Mutating a minibinder against a PEP-CTERM domain protein

The binder covers a patch of strands and adjoining loops where aliphatic and aromatic side chains lie among several aspartates. This surface belongs to a PEP-CTERM protein-sorting domain-containing protein from Erythrobacteraceae, and the sequence used may be just one domain of it. All structures and effects described here come from computation, not experiment.

Target sequence: MPIMLKRYLFLWLSTLALSVVSAIPAQAARILNELEGNNSIRFVVDSQPLGIIVQPDGFVVPDTSVTIDGITGIYDLGFVYEFAAGGLIIDGTIFDLAGPQLYTGTEANPTLLTGRFALGGFLDPDLQFALNVRDLDAVNAVPEPQTWLMLLCGFFFLGAGLRASRSRRLKPSRAL

Starting binder, 65 residues: SPVEEAIVALRALVEEMGDPAAYAFAMRLIEEVRNSDELTEEEKLERLLTAHAHLAFHHPQSSRR

Backbone model:
């Protein structure tokens, strides 16, 4: 009875620890946005951008460095609510692109989504793009040693707990 | 009516914007809405409000350029 209860306790603790690690809080990350279609367009933004201009139907990320066909400029980026045709607007260009909403959360506290999206011109139906959004910090990040070590330590403690119940000493032998 | 109010608002927006592509788009949408027997009044209003919201985003309140 007590041994089975200890095994359930260790299993629940391991599951809870794994769940805590898996439930990583949303953190700002650098995300790479790549539009491929009529043009090649690239820009990097934080997934939780600061200094945004909130509008009723979306938000604007001002003064963003955007590379359009190899030429870099500074543009304001509009991210539009799904029911206002969604998508992305690069202000001062022809790239007014409708599609799915590219963020979650609220317009005041948005989190930009990663994934692959289809965008098309709102005014110009000949504009067609595939947008790829990926997390630069996840791709280039070395996993934090603390998180990795915590997982390893968890497995070691579970294993050591089972062995310790058999009361075997490896070193040193006690002198009388 | 809500539809006619939305038409007036959309027209005013694209006239202020001065963008020929936005103006042409808006005029085409307004004509389509006015001539459609298939769209309900709510569907007409939704199309007009969606376009207004999106175009307003394209050209925010301050015309900096």
């Amino acid at each position: 009875m007590p041994i089975m209860l200890k095994r359930y306790l260790f299993l629940w603790l391991s599951t809870l620890a794994l769940s805590v690690v898996s439930a990583i809080p949303a953190q700002a990350a650098r995300i790479l946005n790549e539009l491929e279609g009529n043009n090649s367009i690239r820009f990097v933004v934080d997934s939780q951008p600061l200094g945004i201009i909130v509008q009723p139907d979306g938000f604007v990320v001002p003064d963003t460095s955007v590379t359009i066909d190899g030429i870099t400029g500074i543009y304001d980026l509009g991210f539009v609510y799904e029911f206002a045709a969604g998508g992305l607007i690069i202000d001062g260009t022809i790239f007014d692109l409708a599609g799915p909403q590219l963020y979650t959360g609220t317009e005041a506290n948005p989190t930009l989504l990663t994934g692959r999206f289809a965008l098309g011109g709102f005014l110009d139906p000949d504009l067609q793009f595939a947008l790829n959004v990926r997390d630069l910090d996840a791709v280039n990040a070395v996993p934090e040693p603390q998180t990795w070590l915590m997982l390893l330590c968890g497995f070691f403690f579970l294993g050591a707990g089972l062995r310790a119940s058999r009361s075997r000493r490896l070193k040193p032998s006690r002198a009388l | 009516s809500p539809v006619e109010e939305a038409i007036v608002a959309l027209r005013a927006l694209v006239e202020e914007m001065g963008d020929p592509a936005a103006y042409a788009f808006a005029m085409r949408l307004i004509e389509e809405v006015r001539n459609s027997d298939e769209l309900t009044e709510e569907e007409k209003l939704e199309r007009l409000l969606t376009a207004h919201a999106h175009l307003a985003f394209h050209h925010p309140q301050s015309s900096r350029r």

The binder presents mainly helix 3. Its F57 lies against target Q55, D57, G58, V60, G78, V80 and I89, while its H54 and H58 both hydrogen-bond to target D96. Binder T50 and A53 meet the target loop at A84, and binder L55 touches target F122. From helix 2, F25 reaches target F122 and L123. Each mutant is made from and compared with the reference, meaning the best design up to that point, beginning with this one.

1. The F57Q mutant is expected to bind the target much less tightly than the reference. The phenylalanine rests on a largely nonpolar floor formed by target G58, V60, G78, V80 and I89, and with glutamine the binder cannot be placed reliably. Glycines leave room for a flat ring to approach the strand backbone, and a flexible amide is probably a poor substitute.

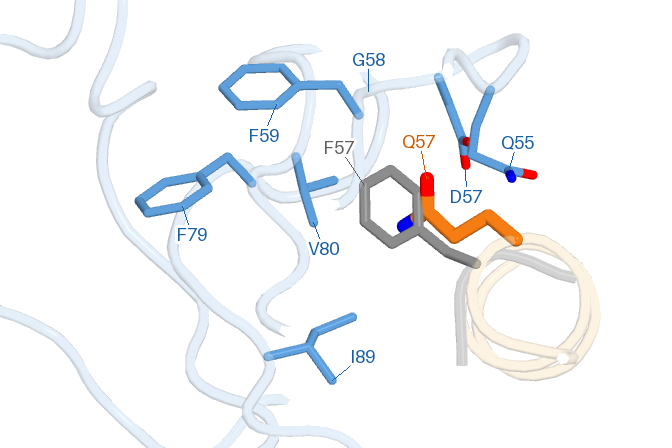
F57Q near target Q55, D57, G58, V80 and I89, with the old side chain gray, the new one orange and target residues blue. The close-ups each come from a single predicted structure, whose polar contacts are dashed; the description keeps to bonds found in a majority of the models.

2. H54R is predicted to leave binding about as it is. The histidine hydrogen-bonds to target D96 and the backbone of A84. Arginine forms a salt bridge with D96 and extends the backbone hydrogen bonds to target A85, G86 and L97. The richer network brings no clear gain, perhaps because ordering and desolvating a long charged side chain has a cost. The reference keeps histidine.

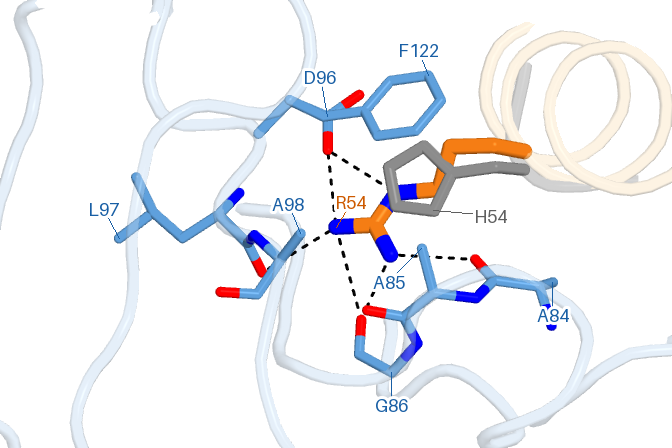
H54R with target A84, A85, G86, D96 and L97.

3. In this binder, H54E/L55I/F57L is expected to impair binding severely. No dependable complex emerges, so there are no new contacts to inspect. Glutamate would put a negative charge near target D96, leucine would cover less of the floor than the ring does, and isoleucine alters the side chain that meets target F122. Their separate effects cannot be untangled.

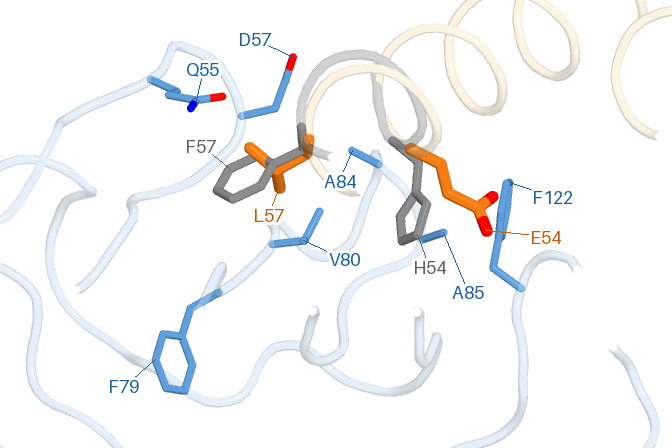
H54E and F57L, overlaid on the reference pose, with target Q55, D57, V80, A84 and F122.

4. Relative to the reference, F57Y is predicted to bind far worse. Adding only a hydroxyl to the ring is enough to make the binding mode uncertain. I infer that the site around target V60, G78 and I89 has little room for a polar tip, so being aromatic is not sufficient.

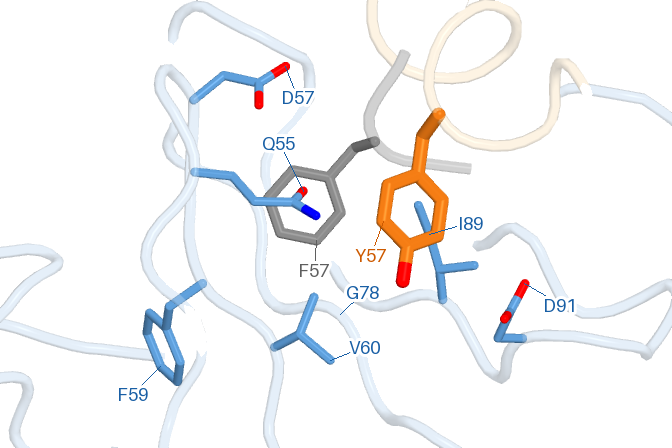
F57Y with target Q55, D57, V60, G78, I89 and D91.

5. As modelled, L55N makes this a looser binder than the reference. The leucine touches only target F122, yet the asparagine mutant has no well-defined placement. Losing that nonpolar contact may matter, as may asparagine's poorer fit to a helix. The starting design remains the reference.

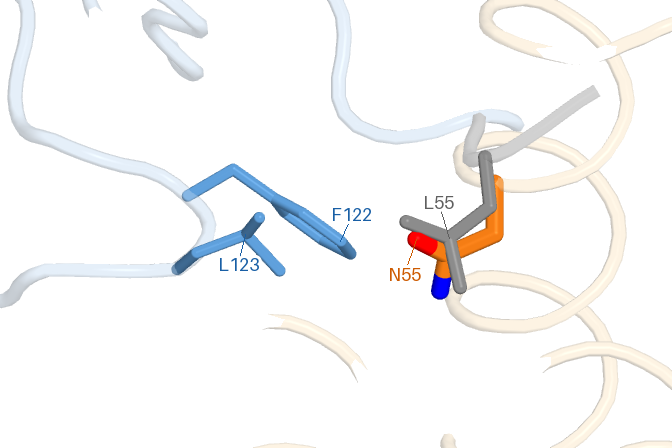
L55N beside target F122 and L123.

6. The A24D/H54R/Q61M mutant is expected to bind more tightly than the reference. Binder R54 again ties target D96 to the nearby backbone. Binder Q61 has no lasting contact, whereas methionine there reaches target V60, D76, L77, G78, I89 and D91, extending the surface covered by F57. Position 24 stays out of the interface.

Elsewhere, binder P60 now meets target Q55, binder R64 touches target I53 and pairs with target D63, and binder L55 loses F122. Since H54R alone is predicted to be neutral, methionine is the most plausible source of the gain, although this mutant does not isolate it. All three mutations are carried into the new reference.

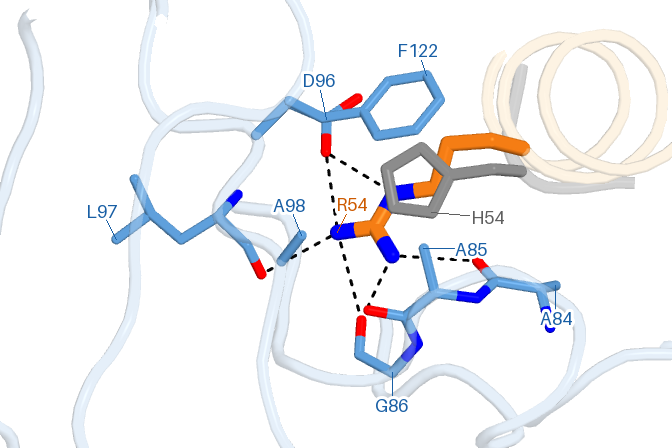
The H54R mutation of this mutant with target A84, A85, G86, D96, L97 and F122.

7. The predicted effect of F57Y/M61I/R65H is to weaken binding. The binder shifts, and tyrosine hydrogen-bonds to target D91 while keeping only I89 of the phenylalanine's partners. Isoleucine loses the methionine's contacts, and position 65 has no persistent partner before or after. New contacts, including binder A21 with target L123 and R47 with target F83, evidently do not compensate. The hydroxyl may draw the ring off its floor, but the shorter side chain at 61 could contribute too.

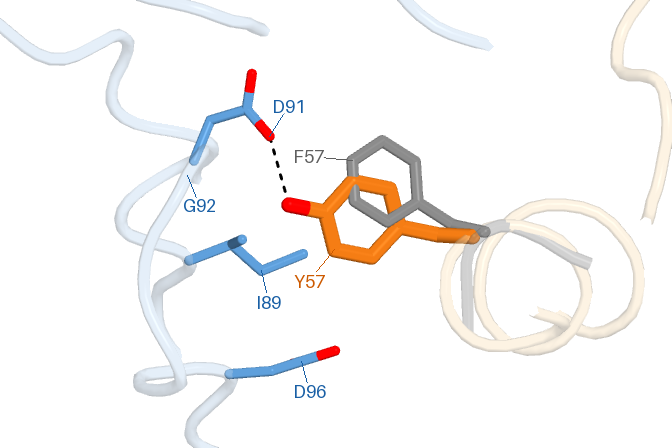
F57Y with target I89, D91, G92 and D96, with the old binder superposed on the new pose.

8. F25I/A53K/R54A is expected to impair binding greatly. The mutant finds no convincing position on the target. Alanine cannot make the salt bridge or side-chain hydrogen bonds of R54, and isoleucine removes the ring that meets target F122 and L123. Lysine adds bulk where A53 only grazes target D57 and A84. Any of these could be responsible.

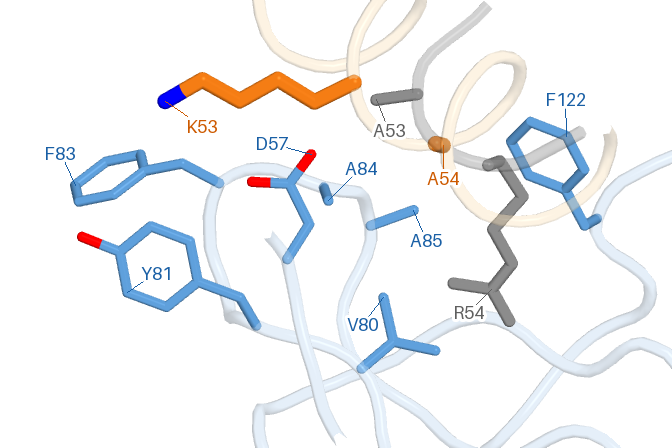
R54A and A53K with target D57, V80, F83, A84, A85 and F122.

9. F25W/R54K/F57H is computed to bind far worse than the reference. The substitutions look conservative, but the complex is no longer modelled with any certainty. Lysine keeps the charge without the guanidinium that can donate hydrogen bonds in several directions. Histidine puts a smaller, polar ring on the nonpolar floor, and tryptophan needs more room beside target F122. Again the causes are mixed.

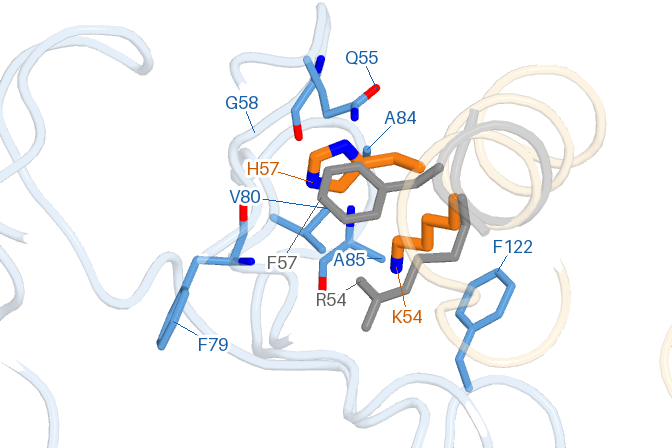
R54K and F57H, overlaid on the reference pose, with target Q55, D57, G58, V80, A84 and F122.

10. H58R is predicted to make this a much tighter binder. The histidine touches target I89 and hydrogen-bonds to D96. Arginine gives up I89 but forms a salt bridge with D96, which is now held by both R54 and R58 of the binder. The backbone of binder F57 also gains a hydrogen bond to target Q55, and binder S62 gains one to target D91, while the F57 contact with target V60 and the R64 pairing with target D63 disappear. A fully charged partner seems to suit this acidic spot and may reseat the helix. This mutant becomes the reference.

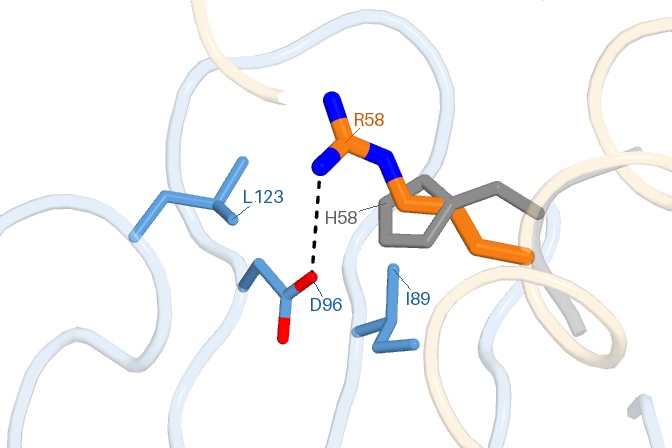
H58R with target I89, D96 and L123.

11. The M61L mutant is expected to bind less tightly than the reference. Leucine retains target V60, D76, I89 and D91 but misses L77 and G78, and the backbone hydrogen bond from binder F57 to target Q55 is lost. Methionine's long, unbranched chain apparently reaches strand surface that leucine cannot, which also fits the lost contacts of isoleucine in mutant 7.

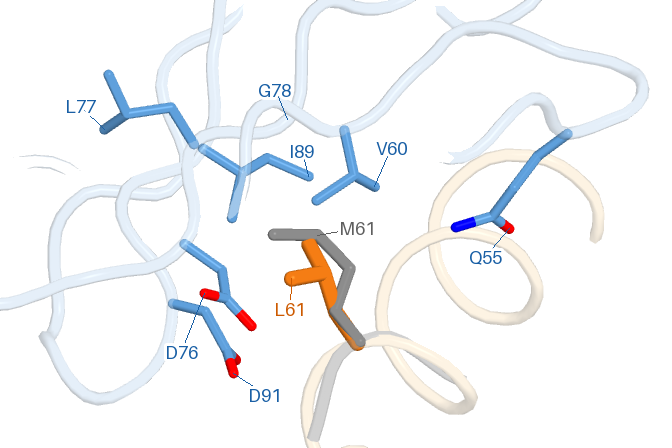
M61L with target V60, D76, L77, G78, I89 and D91.

12. R54N/L55Q/R65Y is predicted to weaken binding sharply. No trustworthy arrangement of the complex is found. Asparagine is uncharged and probably too short to span target D96 and the A84 loop. Tyrosine removes the salt bridges that binder R65 makes in this reference with target D63 and D76. Binder L55 only brushes target L123, though mutant 5 warns against assuming that a polar residue there is harmless.

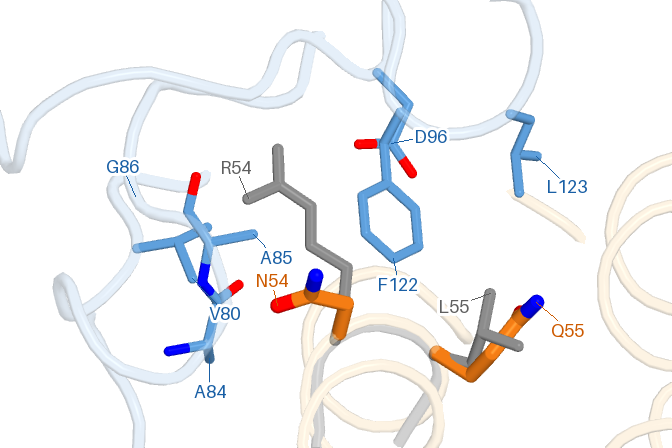
R54N and L55Q, overlaid on the reference pose, with target A84, A85, G86, D96, F122 and L123.

13. S63K has essentially no predicted effect on binding. Neither serine nor lysine makes a sustained contact with the target. Added positive charge seems to be of little use without an acidic partner in reach, and the reference keeps serine.

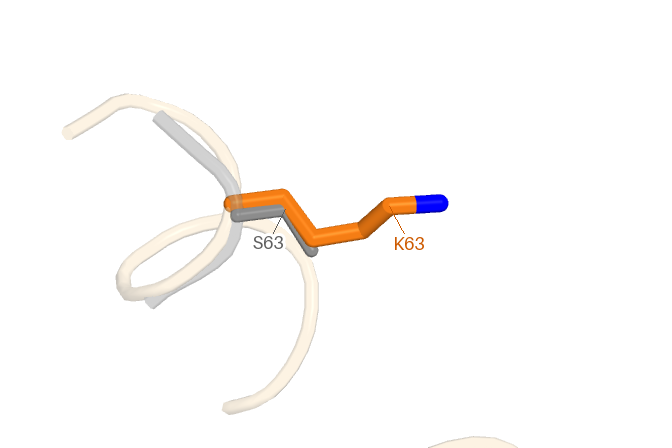
S63K, with no target residue close enough to be drawn.

14. Relative to the reference, P60E is predicted to bind better. The proline only skims target Q55, whereas glutamate lies against it. Binder R64 also comes into contact with that glutamine, and binder F57 regains target V60. Glutamate makes no salt bridge to the target, so the benefit may come from closer packing and from relieving helix 3 of a proline. The mutation is kept in the reference.

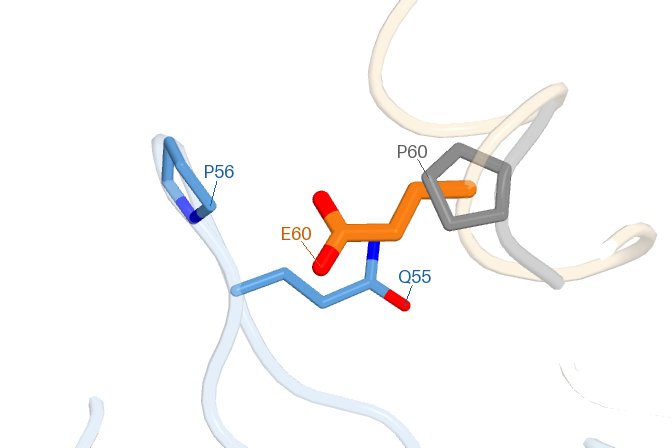
P60E beside target Q55 and P56.

15. As modelled, F25M/F57V/R64L gives a far looser binder. Methionine preserves the contacts with target F122 and L123, but valine touches only target D57, abandoning the nonpolar floor. Leucine at 64 keeps target I53 and gains V60 while losing the hydrogen bond to Q55. The contacts of binder E60 with target Q55 and binder S62 with target D91 also go. Loss of the F57 ring is the likeliest cause, though it is not isolated here.

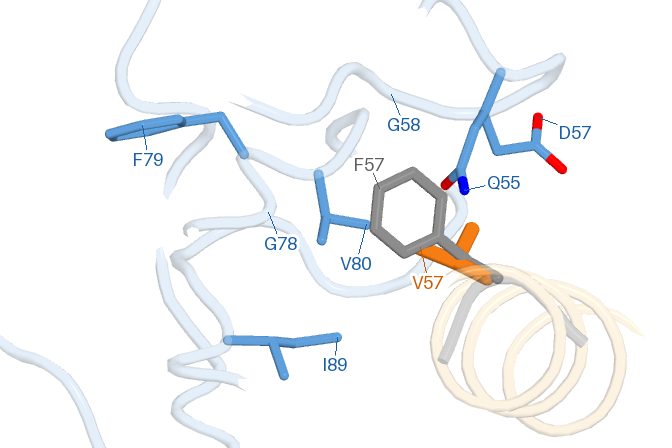
F57V with target Q55, D57, G58, G78, V80 and I89.

The best design overall is mutant 14, which carries A24D/H54R/H58R/P60E/Q61M. Its interface is modelled with confidence, and it is predicted to bind far better than the starting binder.

Final sequence: SPVEEAIVALRALVEEMGDPAAYDFAMRLIEEVRNSDELTEEEKLERLLTAHARLAFRHEMSSRR

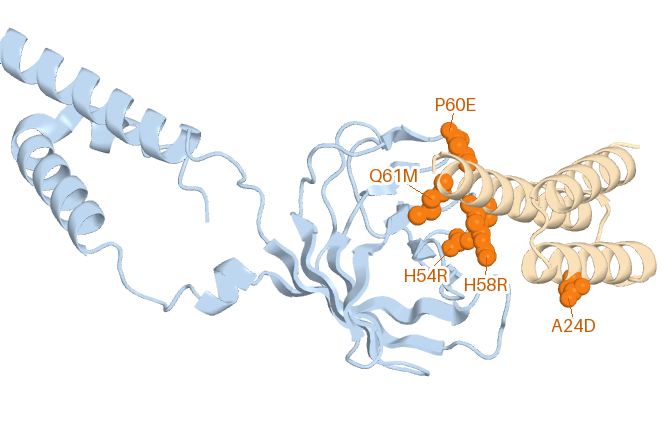
The final complex, with the target pale blue, the binder pale orange and side chains that differ from the start as orange spheres.

For this target, the predictions favor a helix that combines close nonpolar packing with well-placed positive charge. Binder position 57 wants phenylalanine over target G58, V60, G78, V80 and I89, and position 61 wants methionine's reach to target L77 and G78. Arginine at 58 is strongly preferred to histidine opposite target D96. At 54, arginine links that aspartate to the target backbone, although histidine does about as well in the starting design. Glutamate is preferred to proline at 60, beside target Q55.

Around this core, binder F25 covers target F122 and L123, while binder S62, R64 and R65 engage target D91, Q55 and D76, respectively. None of these positions is tested alone. The predictions argue against polar or smaller residues at 57, branched ones at 61 and asparagine at 55. Glutamate, alanine, lysine and asparagine at 54 also warrant caution, although each appears only alongside other mutations.